# Substitutions in a minibinder against a Mesomycoplasma ArsR-family repressor

The target is a predicted ArsR-family transcription repressor from Mesomycoplasma, possibly a single domain of it: MANQKNILKILKILSSKIKLDLIAHLFYCSCNECNVNDLTKIFKISQPNISNNLIWLRRNKVIKYKILKKERFYYLDEKFKEKYGNLISLLIKENQKYFEKLLCTCKNV

The starting binder has 70 residues: NSLKFSAKTEKEFRPLLARLIRLVRRFRGYFDDDDDDDDDGISKLPEDDKRELFEALEELLDALERAENQ

In silico complex, binder last:
Amino acid sequence: MANQKNILKILKILSSKIKLDLIAHLFYCSCNECNVNDLTKIFKISQPNISNNLIWLRRNKVIKYKILKKERFYYLDEKFKEKYGNLISLLIKENQKYFEKLLCTCKNV
Amino acid sequence: NSLKFSAKTEKEFRPLLARLIRLVRRFRGYFDDDDDDDDDGISKLPEDDKRELFEALEELLDALERAENQ
């Protein structure tokens, strides 16, 4: 099945409010409005704290970024989404009222 | 990019998710938000507790994979 390192990665995500909030926000994101400044405003968390979590998520291949106008815009890694998207979707639905305000609300759908 | 299940399928997975979340909450003290390498607090759990946590997640993931392949 999944190897132990992948299971540990998922368990660390599930135990971290910040990592879950970031993943839930990015899960439905289809726009270029998920840079560090936007995330800091959304979650009301210090920029170093957000950045440290983004670094961890990128190192573990949970997220990627693209560069537009010298800014990094983050999105979920496609392989991560393929493997674990159903789990994330289930978590969001079970806590829909909490995550509803954290979901990406892009104007350019 | 929408990975949705029907309401009936979600009803099937709710007990598994509830079990996993309960276990994660019980062992929360071992999941420091600030650790950044492979040697984390989860490795310090007793082997029975660690196995139970791994099995709960594996069971949920397997059920989701089977439903997706139907």

The site on the target is helical. Its hydrophobic side chains include I7, L8, I10, L11 and L14 near the N-terminus, and Y84, L87, L90 and L91 further along the chain. Polar target residues such as S15, N86, K93 and E94 accompany them. The binder meets this surface mainly with its first and third helices.

All structures and outcomes here come from computation, and no affinity has been measured. Each mutant is compared with the parent sequence, the best design up to that point. Substitutions are always in the binder.

## L to S at position 20, L to F at 53 and F to R at 54

Predicted affinity falls, and the mutant cannot be placed reliably on the target. In the parent sequence, L20 on helix 1 rests against target L14. On helix 3, L53 meets target L11, while F54 covers target Q4, I7, L8 and L11. Adding a hydroxyl and a charge to this greasy surface probably costs packing, though the three effects cannot be separated.

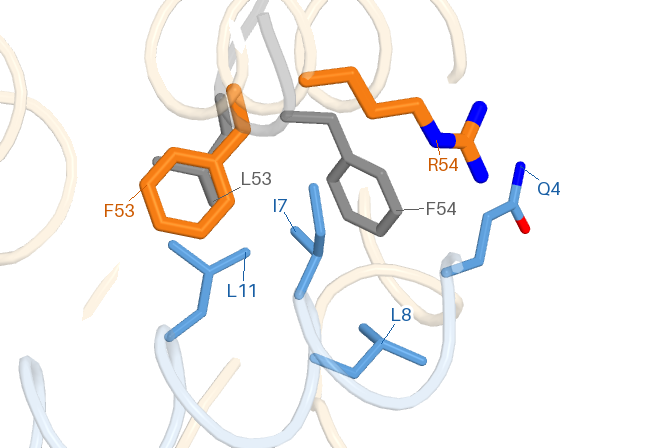
F to R at 54 and L to F at 53, overlaid on the parent's pose near target Q4, I7, L8 and L11, with old side chains gray, new ones orange and target residues blue. The close-ups each come from a single predicted structure, whose polar contacts are dashed; the discussion ignores those that don't recur across predictions.

## D to E at position 35

Predicted affinity is essentially unchanged. Neither acid makes a lasting target contact from this loop position, so the extra methylene has little to act on. The parent sequence stays.

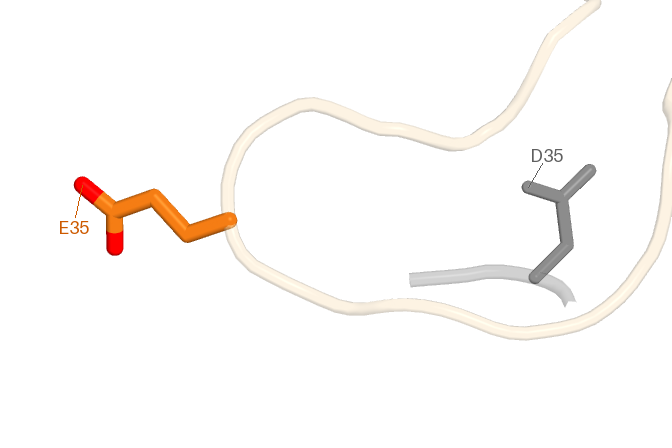
D to E at 35, with no target residue close enough to draw.

## N to S at position 1 and K to Q at 44

The modelled interaction holds about level, and neither substitution is kept. The terminal residue loses its contact with target K81, while binder F5 picks up target S89 and L90. Position 44, on helix 2, has no steady partner before or after.

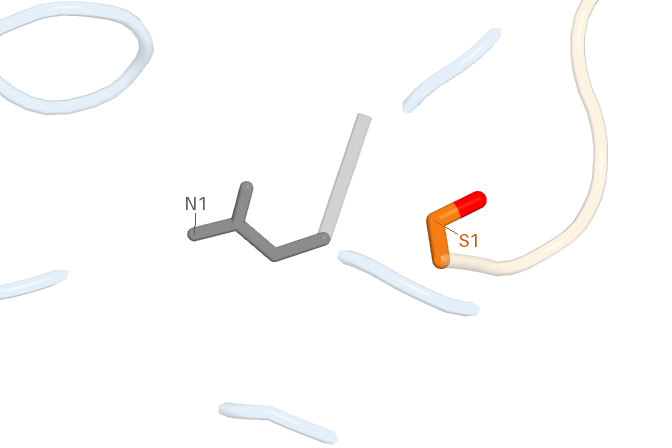
N to S at 1, with no target residue within drawing range.

## R to P at position 14, D to N at 36 and E to Y at 68

The modelled interaction gets weaker, leaving the binding pose uncertain. The substitutions remove the salt bridge from R14 to target E94 and replace E68, which hydrogen-bonds to target N86. Loop residue D36 has no steady contact in the parent sequence. Proline may also distort helix 1, but no single cause is established.

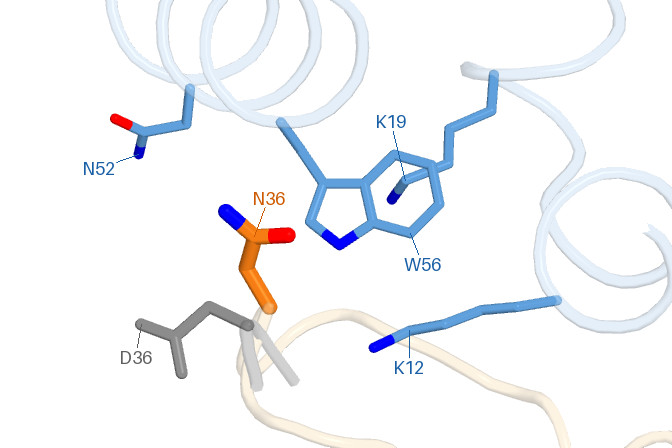
D to N at 36, shown with target K12, K19, N52 and W56.

## E to L at position 10

Predicted affinity rises sharply, and this mutant becomes the parent sequence. On helix 1, E10 forms a salt bridge with target K93, whereas leucine packs against that same lysine. Lysine has a long hydrocarbon stem, and covering it may be worth more than an ion pair competing with water. Binder F5 also gains target S89 and L90, although it does so without benefit in the earlier mutant at positions 1 and 44.

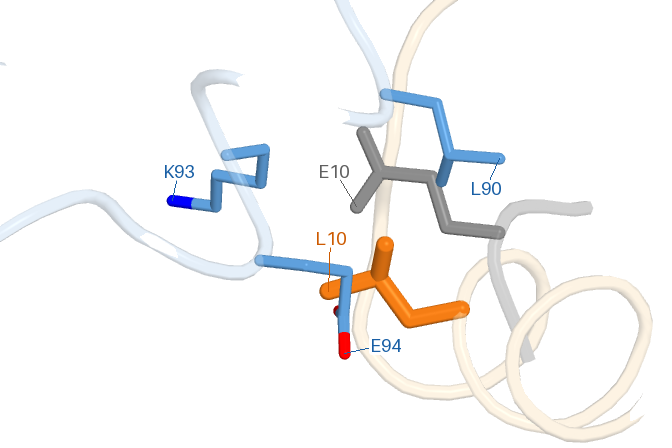
E to L at 10, beside target L90, K93 and E94.

## E to R at position 68

There is no appreciable change in predicted affinity, so E68 stays. Glutamate at this end of helix 3 hydrogen-bonds to target N86, which arginine only grazes. That bond seems to contribute little.

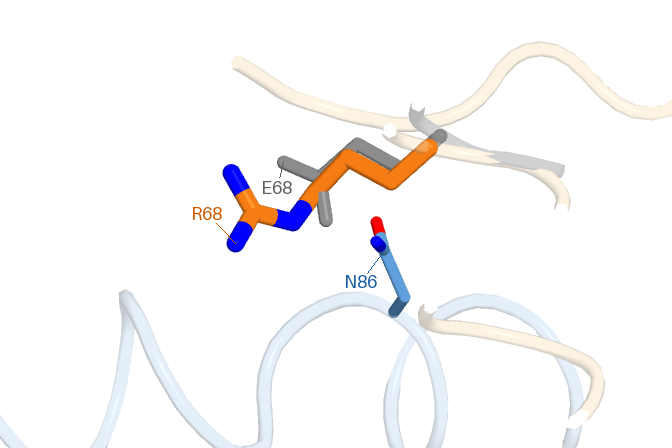
E to R at 68, next to target N86.

## R to Y at position 14

Predicted affinity falls steeply, and no dependable pose emerges. R14 both lies against target E94 and pairs with its charge. Tyrosine offers bulk but no positive charge, which suggests that this salt bridge matters more than the one given up at position 10.

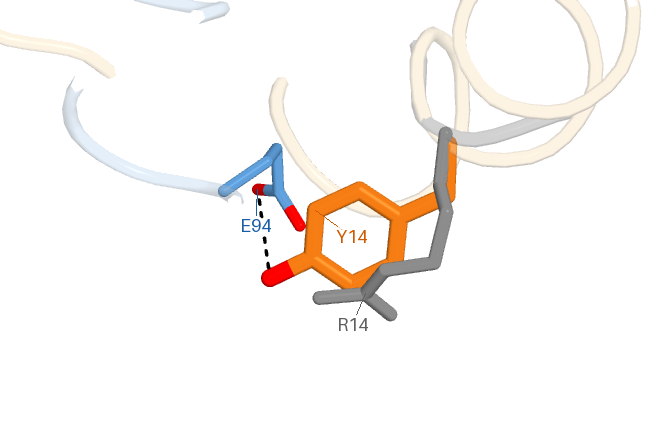
R to Y at 14, with target E94.

## L to M at position 20, L to F at 53 and E to V at 58

The modelled interaction gets much weaker, with no trustworthy placement of the binder. In the parent sequence, L20 and L53 contact target L14 and L11 respectively, while E58 brushes target N3 and I7. All the replacements are hydrophobic, so greasiness alone is not enough. Shape may be at fault, or valine's poor fit to a helix.

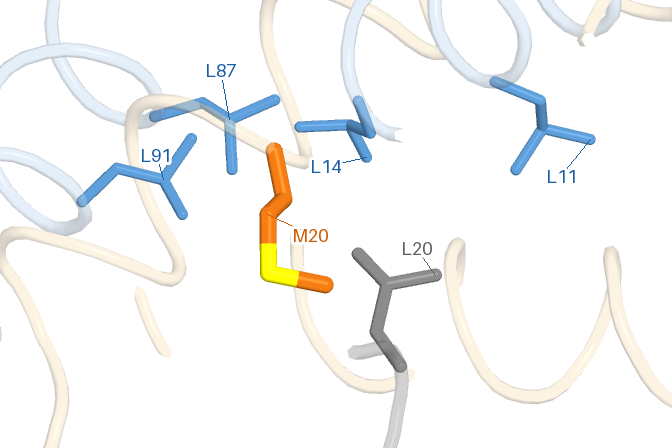
L to M at 20, overlaid on the parent's pose among target L11, L14, L87 and L91.

## L to K at position 20

This substitution brings a large fall in predicted affinity, and the pose becomes uncertain. Where leucine nestles against target L14, lysine would bring a charge that is costly to bury. Since the mutants containing serine and methionine also lose ground, the position may need leucine's shape as well as its hydrophobicity.

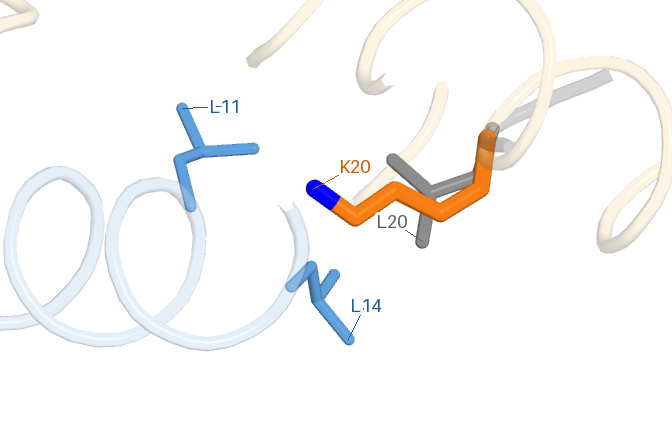
L to K at 20, superposed on the parent's pose by target L11 and L14.

## F to H at position 31

The modelled interaction becomes far weaker, and the binder finds no convincing pose. F31, late in helix 1, rests on target S15. Histidine keeps a ring but is smaller and more polar, so this spot probably prefers a nonpolar side chain despite the neighbouring serine.

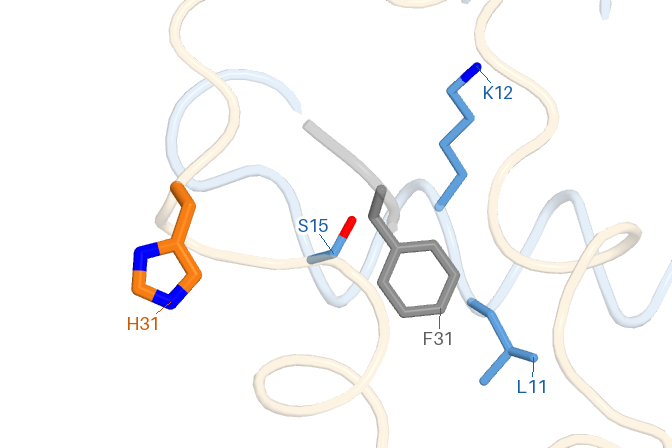
F to H at 31, laid onto the parent's pose near target L11, K12 and S15.

## E to K at position 68

Predicted affinity stays about where it is, and the substitution is not adopted. Like arginine, lysine trades the hydrogen bond to target N86 for a glancing contact. Position 68 appears to tolerate either charge.

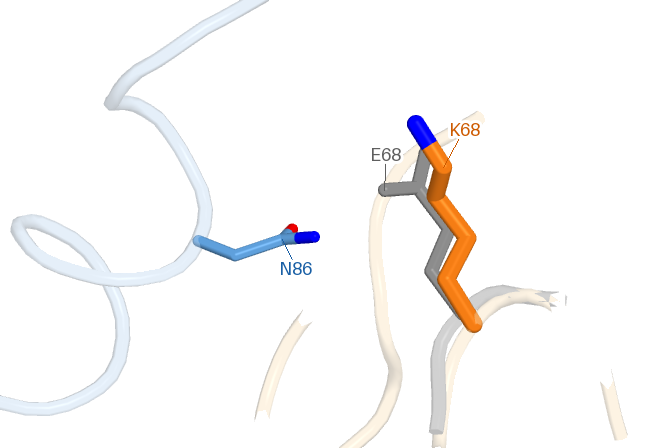
E to K at 68, alongside target N86.

## I to L at position 42 and L to Y at 61

Predicted affinity falls a long way, and the mutant's pose is unreliable. In the parent sequence, I42 on helix 2 touches target L8, and L61 on helix 3 fits against target Y84 and L87. Tyrosine could crowd that fit, but the altered branching at 42 may contribute too.

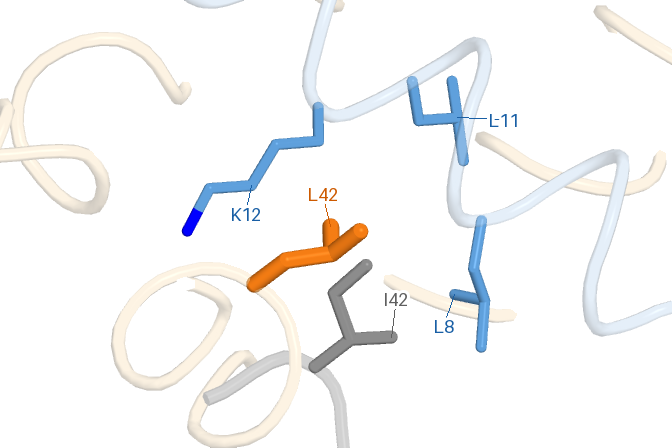
I to L at 42, near target L8, L11 and K12.

## L to A at position 10 and V to I at 24

The modelled interaction gets weaker, although both helix 1 positions keep their partners. A10 still meets target K93, and I24, like valine, meets target L14 and S15. The contacts therefore do not explain the loss. Alanine may cover less of the lysine, or isoleucine may be too bulky.

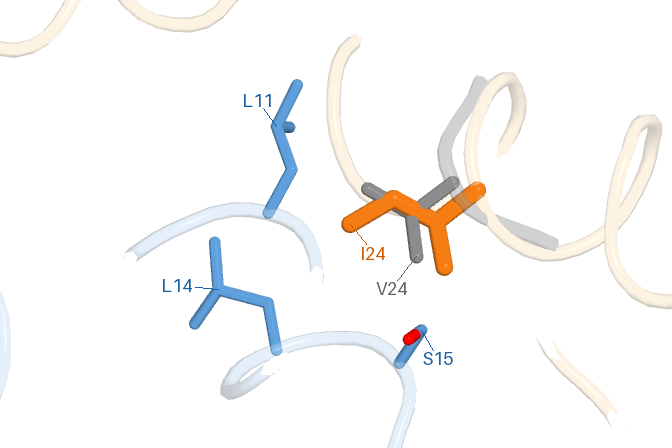
V to I at 24, with target L11, L14 and S15.

## N to S at position 1 and I to M at 21

Predicted affinity rises, and both substitutions enter the parent sequence. S1 gives up a marginal contact with target N86. On helix 1, I21 only skims target L91, while the longer, flexible methionine lightly reaches both target L14 and L91. Methionine is the likelier contributor, since S1 appears in an earlier neutral mutant, but neither is tested alone.

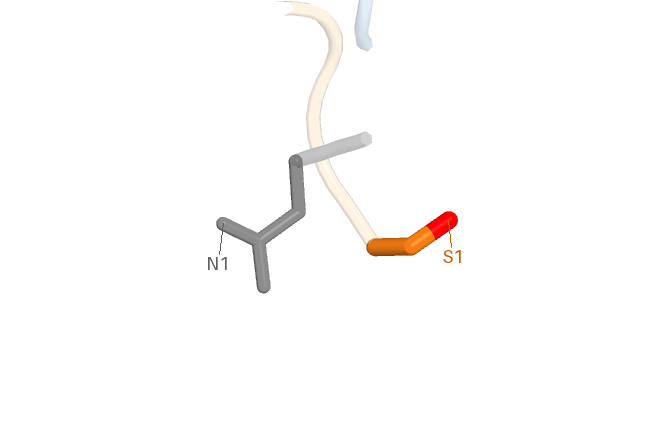
N to S at 1, with no target residue near enough to show.

## F to T at position 31 and L to Y at 60

The modelled interaction is much weaker, and its geometry is in doubt. Small, polar threonine replaces the ring lying on target S15, echoing the histidine substitution. Tyrosine also brings bulk and a hydroxyl to where L60 on helix 3 fits against target L87 and L90. Either could account for the loss.

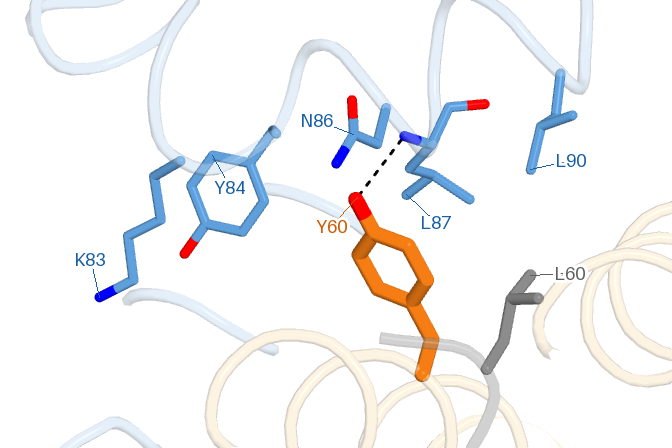
L to Y at 60, amid target K83, Y84, N86, L87 and L90.

## S to D at position 2 and L to Y at 64

Predicted affinity falls heavily, with no well-defined pose. In the parent sequence, S2 in the N-terminal loop just reaches target N86, while L64 on helix 3 presses against target N86 and L87. A rigid ring may not fit there, although the new charge at 2 cannot be ruled out.

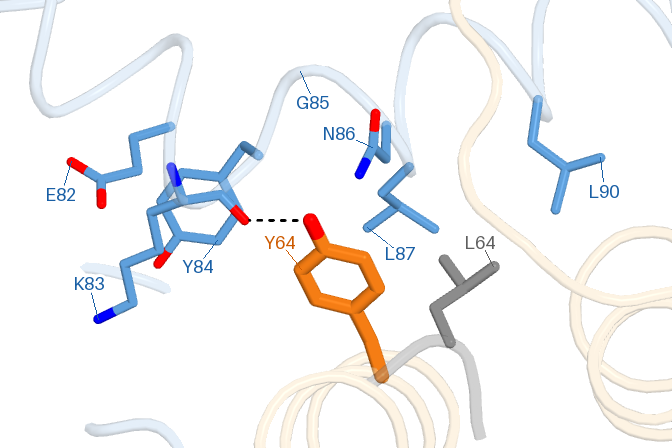
L to Y at 64, with target residues including Y84, N86, L87 and L90.

## L to I at position 3 and L to A at 61

The modelled interaction gets far weaker. In the N-terminal loop, I3 keeps leucine's contact with target N86 and adds a backbone hydrogen bond to it. A61, however, loses hold of target Y84 and L87, making lost packing the likelier cause. Taken with the tyrosine mutant, this suggests that position 61 needs a medium-sized hydrophobic side chain.

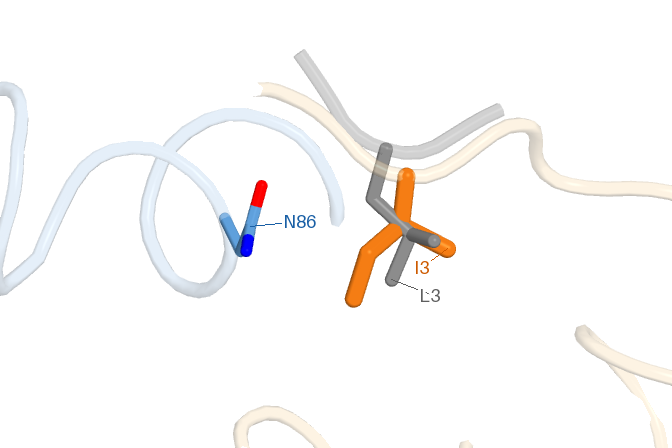
L to I at 3, next to target N86.

## S to L at position 2, F to L at 31 and L to M at 64

The modelled interaction gets stronger, and all three substitutions are carried forward. L2, like serine, only grazes target N86. L31 keeps target S15 and adds L11, so a nonpolar side chain here need not be aromatic. M64 keeps target N86 and L87 and extends to L90, perhaps bending where tyrosine cannot.

Elsewhere, binder F5 trades target L90 for N86, binder M21 settles against target L91, and binder D34 forms a salt bridge with target K19. Broader hydrophobic coverage is a plausible explanation, but the credit belongs to the set.

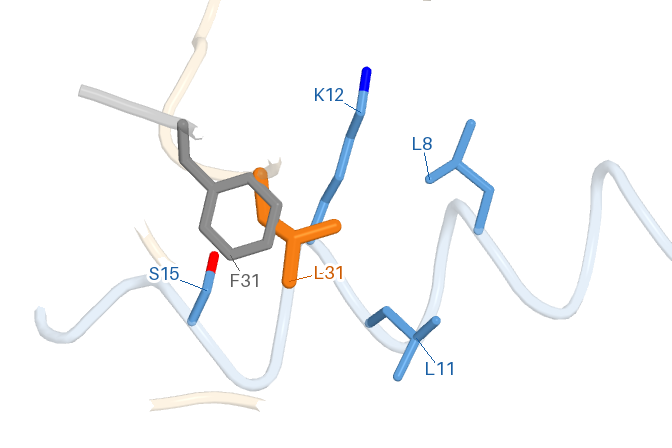
F to L at 31, beside target L8, L11, K12 and S15.

## F to V at position 13 and I to V at 42

Predicted affinity falls, so the parent sequence stays. V13 on helix 1 still touches target L90, and V42 still touches target L8, but both offer less surface than the residues they replace. Binder F54 loses target L8, and binder D36 loses a salt bridge with target R59. Contacts gained by binder F5 with target S89 and L90, and by binder L10 with target K93, apparently do not compensate.

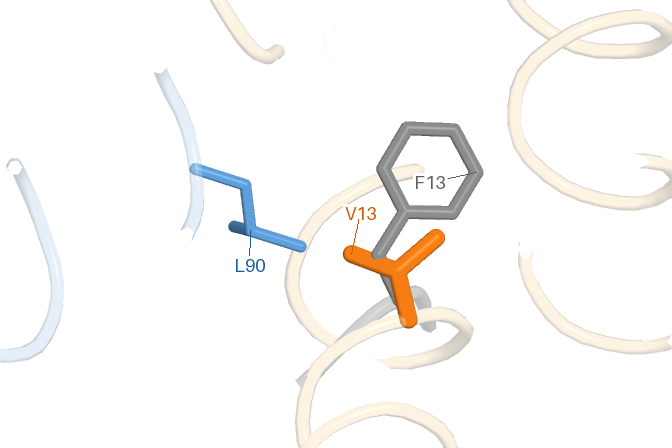
F to V at 13, with target L90.

## The resulting design

The best design overall has this sequence: SLLKFSAKTLKEFRPLLARLMRLVRRFRGYLDDDDDDDDDGISKLPEDDKRELFEALEELLDAMERAENQ

It carries S1, L2, L10, M21, L31 and M64. Its predicted affinity is far above that of the starting binder, and its interface is modelled with confidence.

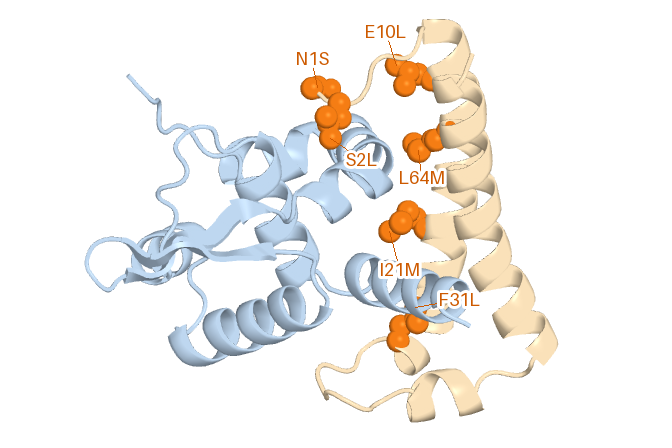
The whole final complex, with the target pale blue, the binder pale orange and side chains that differ from the start as orange spheres.

## What this target wants from a binder

The predictions favor closely fitted hydrophobic side chains over both of the target's nonpolar stretches. Binder L20, M21, V24 and L31 cover target L11, L14 and S15, while I42, L53, F54 and L57 cover target I7, L8, I10 and L11. Binder F13, L17, M21, L60, L61 and M64 cover target Y84, L87, L90 and L91. Many of these positions are changed only in groups, and L17 and L57 not at all, so their individual requirements remain inferences.

Around that core, the predictions favor arginine at binder position 14, opposite target E94. They prefer leucine to glutamate at 10, even though its contact with target K93 is not steady in the final model. Binder D34 and D36 pair with target K19 and R59, while positions 35 and 68 tolerate the substitutions tried.

The clearest things to avoid are lysine at binder position 20, histidine at 31 and tyrosine at 14. Grouped substitutions also argue against tyrosine at 60, 61 or 64, and against shrinking the hydrophobic side chains at 10, 13, 42 or 61.